Editing a minibinder against a 2Fe-2S domain protein

The starting design is a helical, 93-residue minibinder set against a 2Fe-2S iron-sulfur cluster binding domain-containing protein from Paenibacillaceae.

Target: MSGNRRVTFLPEERSIEVRPGTTLLDASKRARVAVRTRCDGMASCLMCKVNVDPDQAAALQEPTPAEKRMLGGLLGQGIRLSCQARVKADVTVTVPEDPLKSVIRQKLAEQQREKDELW

Starting design: SNYDFEAMSADEMARVLLSLSVDGQEEAVRQIDRAADENDWFEDEEMDRKVALAFYRFFREALGEDVARFAREEGYDGNQMFSAFRFYVEQLR

Predicted structure:
């Protein structure tokens, strides 16, 4: 039974259909969803973390040895490494807020405060 | 107006985006999203780099050198920078 599986990325609400066994990182690239990575999928950093509701754990292949080593108990909270986690069934994935977006929010707030102080 | 962002240099793209109203930037987000999807921009290393450079320059002028430096040092690619621009425009509302 081959066929595509739908991966939905939150909070952006973008979806892509991929073959079973596709990593969540590859799916995110095809869906134009930005997921941070620094290790090019080598599972040597934690930047590519995503969150999957534990009720959907069976929608992904079992955690890899690298995921078990790097995440430990975080796996029980539904955290996976997108470079390692492979799709088995339709799944919804939450991408943590990108640090650059936090910086942008802070800078816009600073600009608004500067305007308010002048008036 | 309908811009041909694909044909622009990174510098031209940044200048156009900086000149637009909020409504214009919202429309530019839609135009870029469609063009990138139709022409696979972020699967093309050269185009992805151009988009990254355009938005580094945009954010430097709009929010300051430190924001642009953060993005560059953290290795944000073109797809990630476009996502950040979409977020930025959303915050202006």
């Amino acid at each position: 039974m081959s066929g595509n599986r739908r991966v939905t990325f939150l909070p952006e609400e973008r979806s892509i259909e991929v073959r079973p066994g596709t990593t969540l990182l590859d799916a995110s690239k095809r869906a134009r969803v930005a997921v941070r990575t620094r290790c090019d999928g080598m599972a040597s950093c934690l930047m590519c973390k995503v969150n999957v509701d534990p009720d959907q754990a069976a929608a992904l292949q079992e955690p890899t040895p690298a995921e078990k080593r790097m995440l430990g108990g975080l796996l029980g909270q539904g955290i996976r490494l997108s470079c390692q986690a492979r799709v088995k069934a339709d799944v919804t994935v939450t991408v943590p807020e990108d640090p650059l977006k936090s910086v942008i929010r802070q800078k816009l707030a600073e600009q608004q405060r500067e305007k308010d102080e002048l008036w | 107006s309908n811009y041909d962002f694909e044909a622009m240099s990174a510098d031209e793209m940044a200048r156009v985006l900086l000149s637009l109203s909020v409504d214009g930037q919202e429309e530019a987000v839609r135009q870029i999203d469609r063009a990138a999807d139709e022409n696979d921009w972020f699967e093309d290393e050269e185009m992805d780099r151009k988009v990254a450079l355009a938005f580094y320059r945009f954010f430097r002028e709009a929010l300051g050198e430190d924001v642009a430096r953060f993005a560059r040092e953290e290795g944000y690619d073109g797809n990630q920078m476009f996502s950040a621009f979409r977020f930025y425009v959303e915050q202006l509302r």

Binder helices 3, 4 and 5 gather around a target helix, covering its hydrophobic L100, V103, I104 and L108. Salt bridges include binder D33 with target R14 and binder R86 with target E12. All structures and effects here come from calculation, and none was measured experimentally. Each step edits the baseline, the best binder so far.

Step 1. Binder E27, in helix 2, has no steady target contact. What does E27A do?

Result: The predicted effect is neutral, and the baseline stays. Alanine makes no steady contact either, which probably explains why.

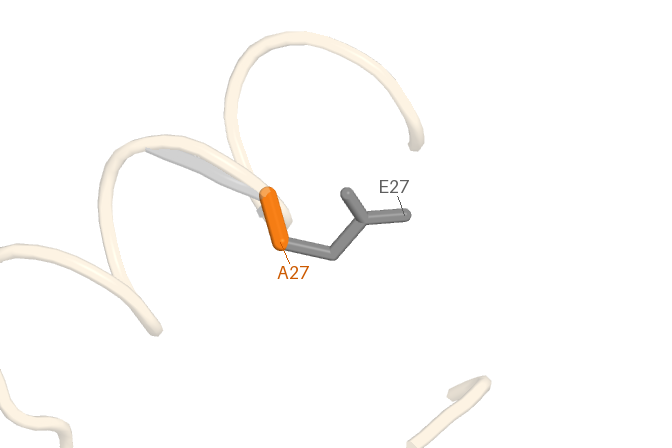
E27A, with the old side chain gray and the new one orange; target residues, blue in other close-ups, are too distant to appear. Only one of the repeated predictions is pictured each time, with dashes for its possible hydrogen bonds; the text goes by what most predictions agree on, which may be fewer bonds.

Step 2. Binder A62 hydrogen-bonds through its backbone to target Q111, while N79 grazes target R32. How does A62L with N79Q fare?

Result: The calculation has no real preference, so neither is kept. The backbone bond, which needs no particular side chain, survives, and Q79 only brushes target K29, R32 and V33.

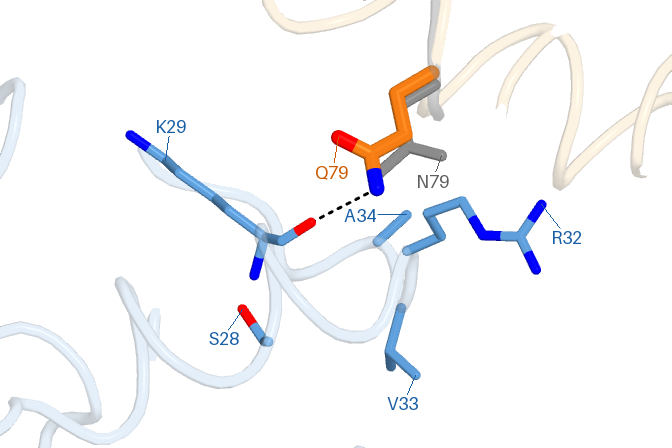
N79Q beside target K29, R32 and V33.

Step 3. Binder Q25 has no steady contact, A62 bonds to target Q111, and F70 in helix 4 lies against target P99, L100 and V103. What follows from Q25L, A62P and F70D?

Result: The design is predicted to bind better and becomes the baseline. P62 keeps the backbone bond, L25 and D70 make no steady contact, and binder L63 leaves target K107. These contacts do not explain the gain, and no single edit can be credited.

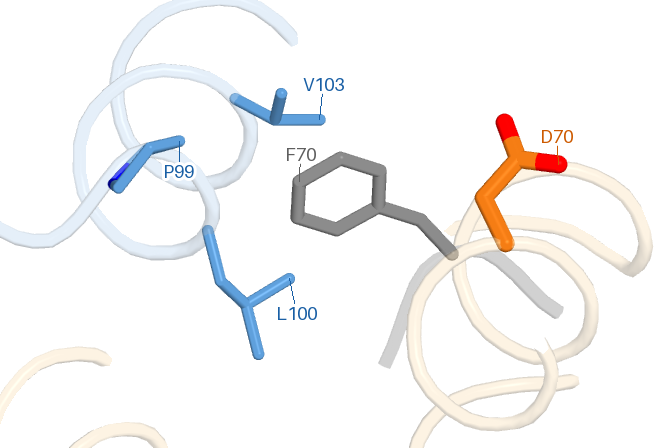
F70D with target P99, L100 and V103.

Step 4. Binder D66, in helix 4, forms a salt bridge with target K107. What does D66E change?

Result: Predicted binding is about the same, and D66 stays. The longer acid loses the bridge, suggesting that it contributes little.

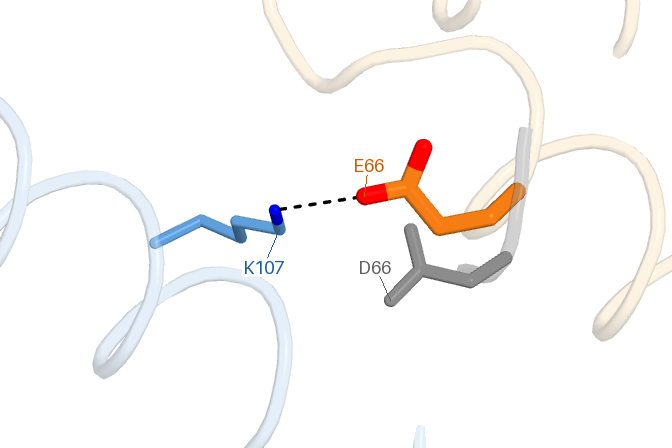
D66E with target K107.

Step 5. Binder D37, in helix 2, rests against target R32 and pairs with its charge. How does D37E fare?

Result: The calculation favors it, and E37 joins the baseline. The contacts are of the same kind as before; glutamate's extra methylene may let it meet the arginine more comfortably.

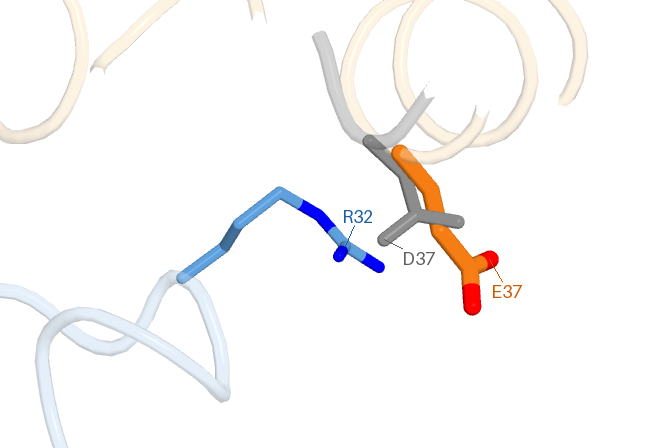
D37E beside target R32.

Step 6. Binder E37 pairs with target R32, while D40 in a loop and V51 in helix 3 lack steady contacts. What comes of E37D, D40N and V51I?

Result: The predicted effect is negative, and the edits are dropped. D37 keeps the bridge and N40 and I51 add no contact, but binder F42 loses target R32. Undoing the previous step is a plausible cause, though not isolated here.

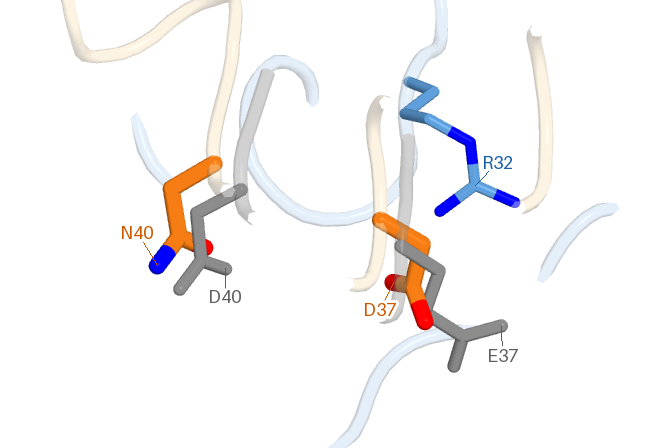
E37D and D40N with target R32.

Step 7. Binder L63 touches target I104, and F87 in helix 5 lies across target K101, I104 and R105. What happens with L63I and F87Q?

Result: The pair is strongly disfavored by the calculation and discarded. No reliable bound arrangement emerges. Polar glutamine may be a poor substitute for the ring, though isoleucine's different branching could also matter.

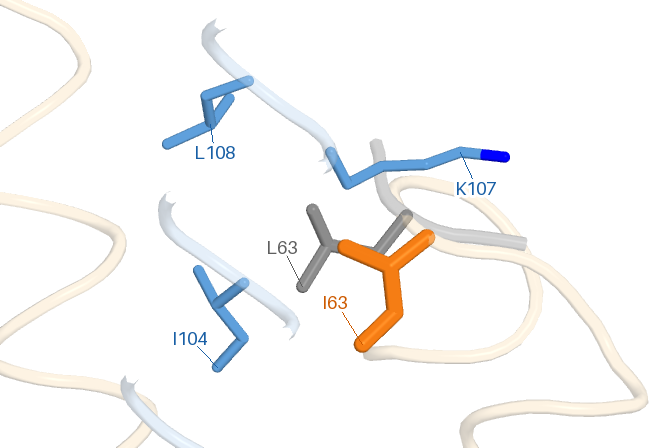
L63I with target I104, K107 and L108.

Step 8. Binder N79 rests on target R32, and F87 on target K101, I104 and R105. What do N79M and F87D do?

Result: This variant is predicted to bind far worse, so the baseline stands. M79 touches target K29 and R32, while D87 retains only K101. Binder Q91 gains target R105, but R86 loses its bonds to target E12 and R32. A short acid probably cannot cover I104 as the ring does, although either edit may contribute.

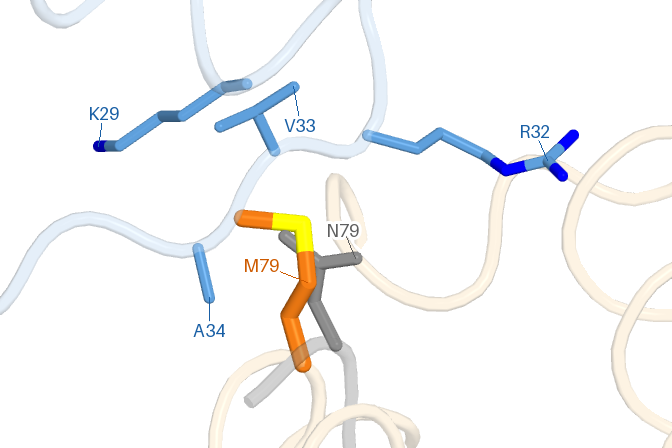
N79M among target K29, R32, V33 and A34.

Step 9. Binder E37 pairs with target R32, while L63 and F87 share target I104. How do E37R, L63K and F87W fare together?

Result: The predicted effect is strongly negative, and none is kept. The binder cannot be placed with confidence. Repulsion from R32, a charge beside I104 and an oversized ring are all possible causes.

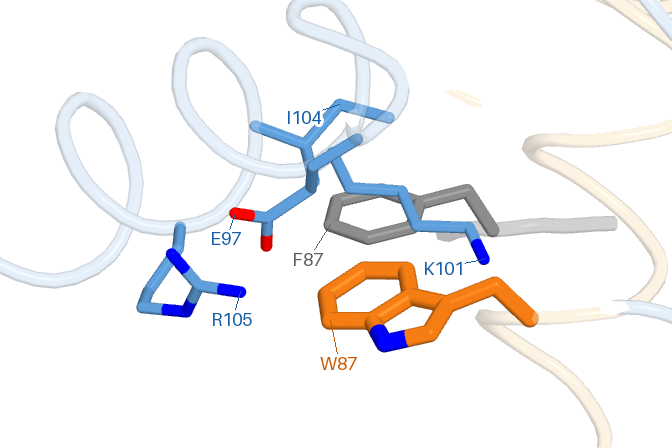
F87W with target E97, K101, I104 and R105.

Step 10. Binder R86 bridges to target E12 and hydrogen-bonds to the target R32 backbone, near the like charge of target R14; binder Q91 touches target L108. What follows from R86Y and Q91M?

Result: The calculation heavily disfavors the pair, which is dropped. M91 touches target R105 and L108, but Y86 has no steady partner, and binder S83 loses its hydrogen bond to target E12. Losing this polar network is the likelier cause.

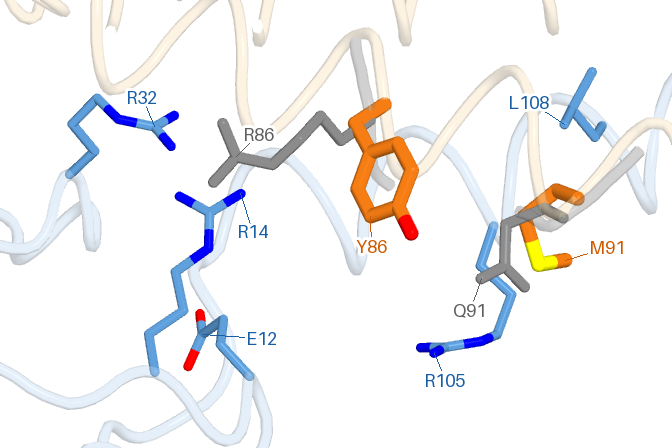
R86Y and Q91M with target E12, R14, R32, R105 and L108.

Step 11. Binder E37 pairs with target R32, and E74 in helix 4 makes a backbone hydrogen bond to target R36. What about E37D with E74Q?

Result: The design is predicted to bind worse and is set aside. D37 keeps its contacts, while Q74 only grazes R36. Both the shorter acid and the lost bond may count.

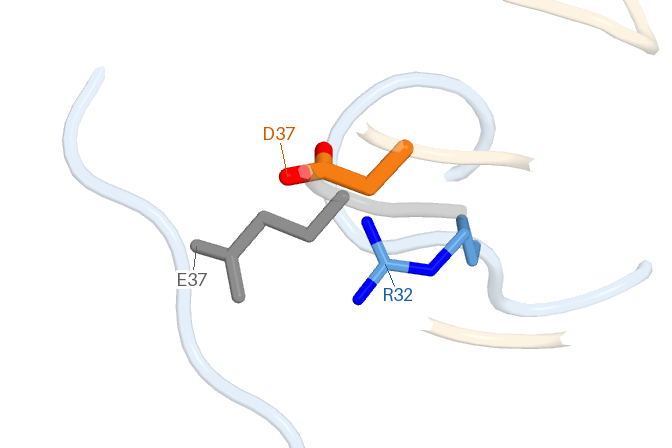
E37D beside target R32.

Step 12. Binder F42, in a loop, leans on target R32. What does F42N do?

Result: The predicted effect is large and negative, so F42 stays. The variant finds no dependable placement. The ring probably offers the arginine a broad surface that small, polar asparagine cannot.

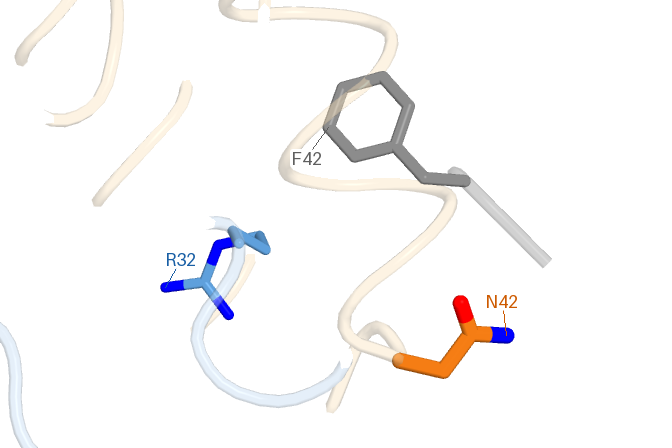
F42N overlaid on the baseline pose, with target R32.

Step 13. Binder D33, in helix 2, forms salt bridges with target R14 and R32. How does D33E fare?

Result: It is predicted to bind much worse and is not kept. E33 holds R14 but loses R32. With the charge unchanged, aspartate's shorter reach seems to be what lets it engage both.

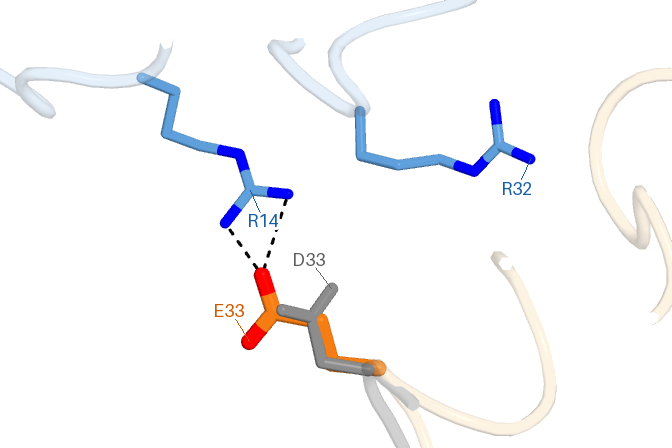
D33E with target R14 and R32.

Step 14. Binder N79, in helix 5, sits against target R32. What comes of N79W?

Result: The calculation disfavors it, and N79 remains. W79 touches target R32 and A34, but binder E37 and F42 stop nestling against R32, and binder D33 loses its bridge to target R14. The bulky ring appears to unsettle the surrounding contacts.

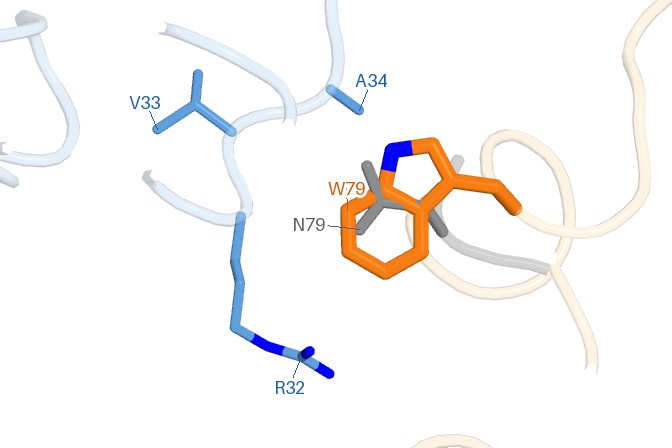
N79W beside target R32, V33 and A34.

Step 15. Binder D66 still pairs with target K107. What does D66E do now that the baseline carries E37?

Result: Again the predicted effect is neutral, and the baseline is unchanged. E66 has no steady contact, supporting the idea that this bridge is dispensable.

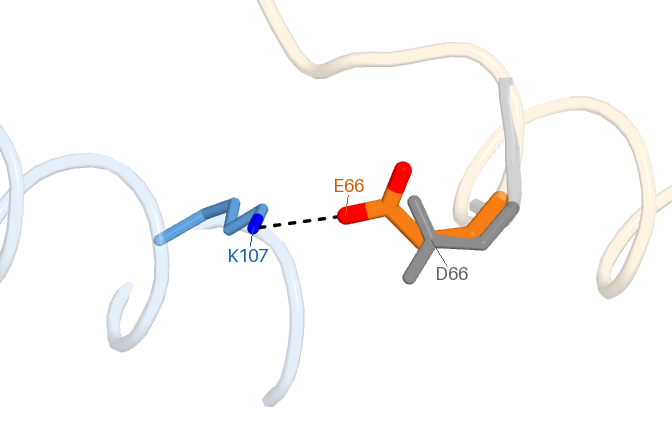
D66E shown with target K107.

Step 16. Binder D33 bridges target R14 and R32, V67 touches target V103 and K107, and F87 covers target K101, I104 and R105. What happens with D33Y, V67E and F87K?

Result: Binding is predicted to be far worse, and all three are discarded. No trustworthy complex emerges. Removing the acid, charging a hydrophobic contact and placing lysine among positive residues could each do harm.

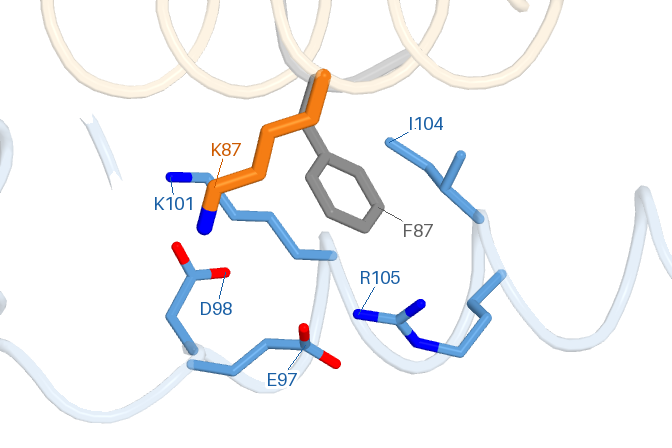
F87K overlaid on the baseline pose, with target K101, I104 and R105.

Step 17. Binder A71 in helix 4 touches target L100, and Q80 in helix 5 lies against target A34 and R36. What do A71M and Q80S do?

Result: The pair is favored by the calculation and carried forward. M71 stays on L100, while S80 skims target A34, D98 and L100. Binder A36 gains target R32, and binder L63 shifts from target I104 to K107; binder D66 loses its bridge and V67 loses target V103. Methionine may cover L100 more fully, or serine may let the binder settle differently, but the edits are not separated.

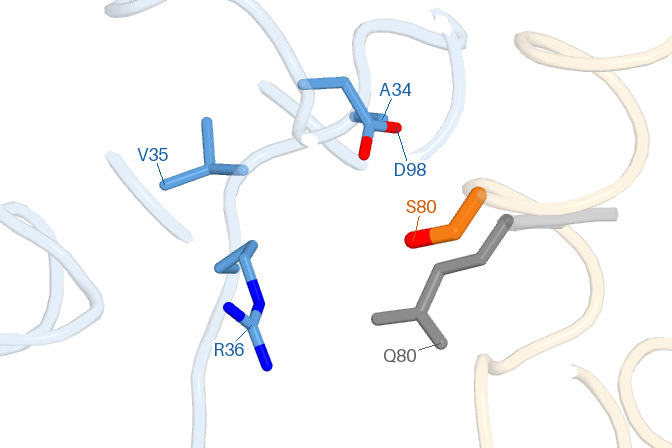
Q80S with target A34, V35, R36 and D98.

The best design overall carries Q25L, D37E, A62P, F70D, A71M and Q80S. It is predicted to bind far better than the start, with a confidently modelled interface.

Final design: SNYDFEAMSADEMARVLLSLSVDGLEEAVRQIDRAAEENDWFEDEEMDRKVALAFYRFFREPLGEDVARDMREEGYDGNSMFSAFRFYVEQLR

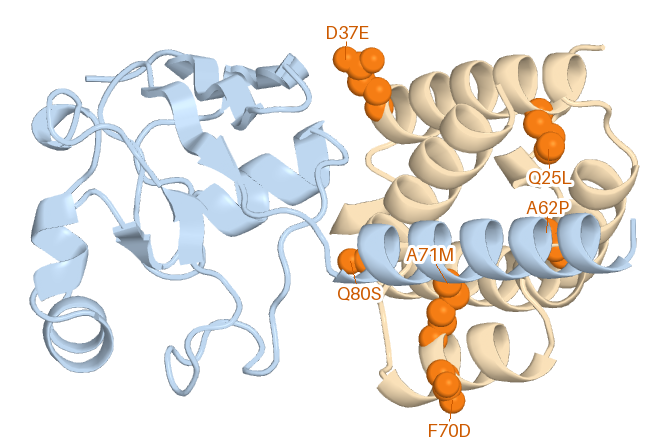
The final complex, with the target pale blue, the binder pale orange and side chains that differ from the start as orange spheres.

The predictions favor a binder that surrounds target R32 with well-sized side chains: aspartate at 33, which also reaches target R14, glutamate at 37, phenylalanine at 42 and a modest residue such as asparagine at 79. Single edits support each choice. Combined edits suggest, less directly, keeping binder R86 for target E12 and F87 for target K101, I104 and R105. The favored design also covers target L100 with binder M71, Y76 and A84, and target L108 with Y88 and Q91.

Binder E27 and the D66 bridge appear to matter little. The predictions argue against tryptophan at 79, against giving up phenylalanine at 42 or probably 87, and against treating aspartate and glutamate as interchangeable around target R32.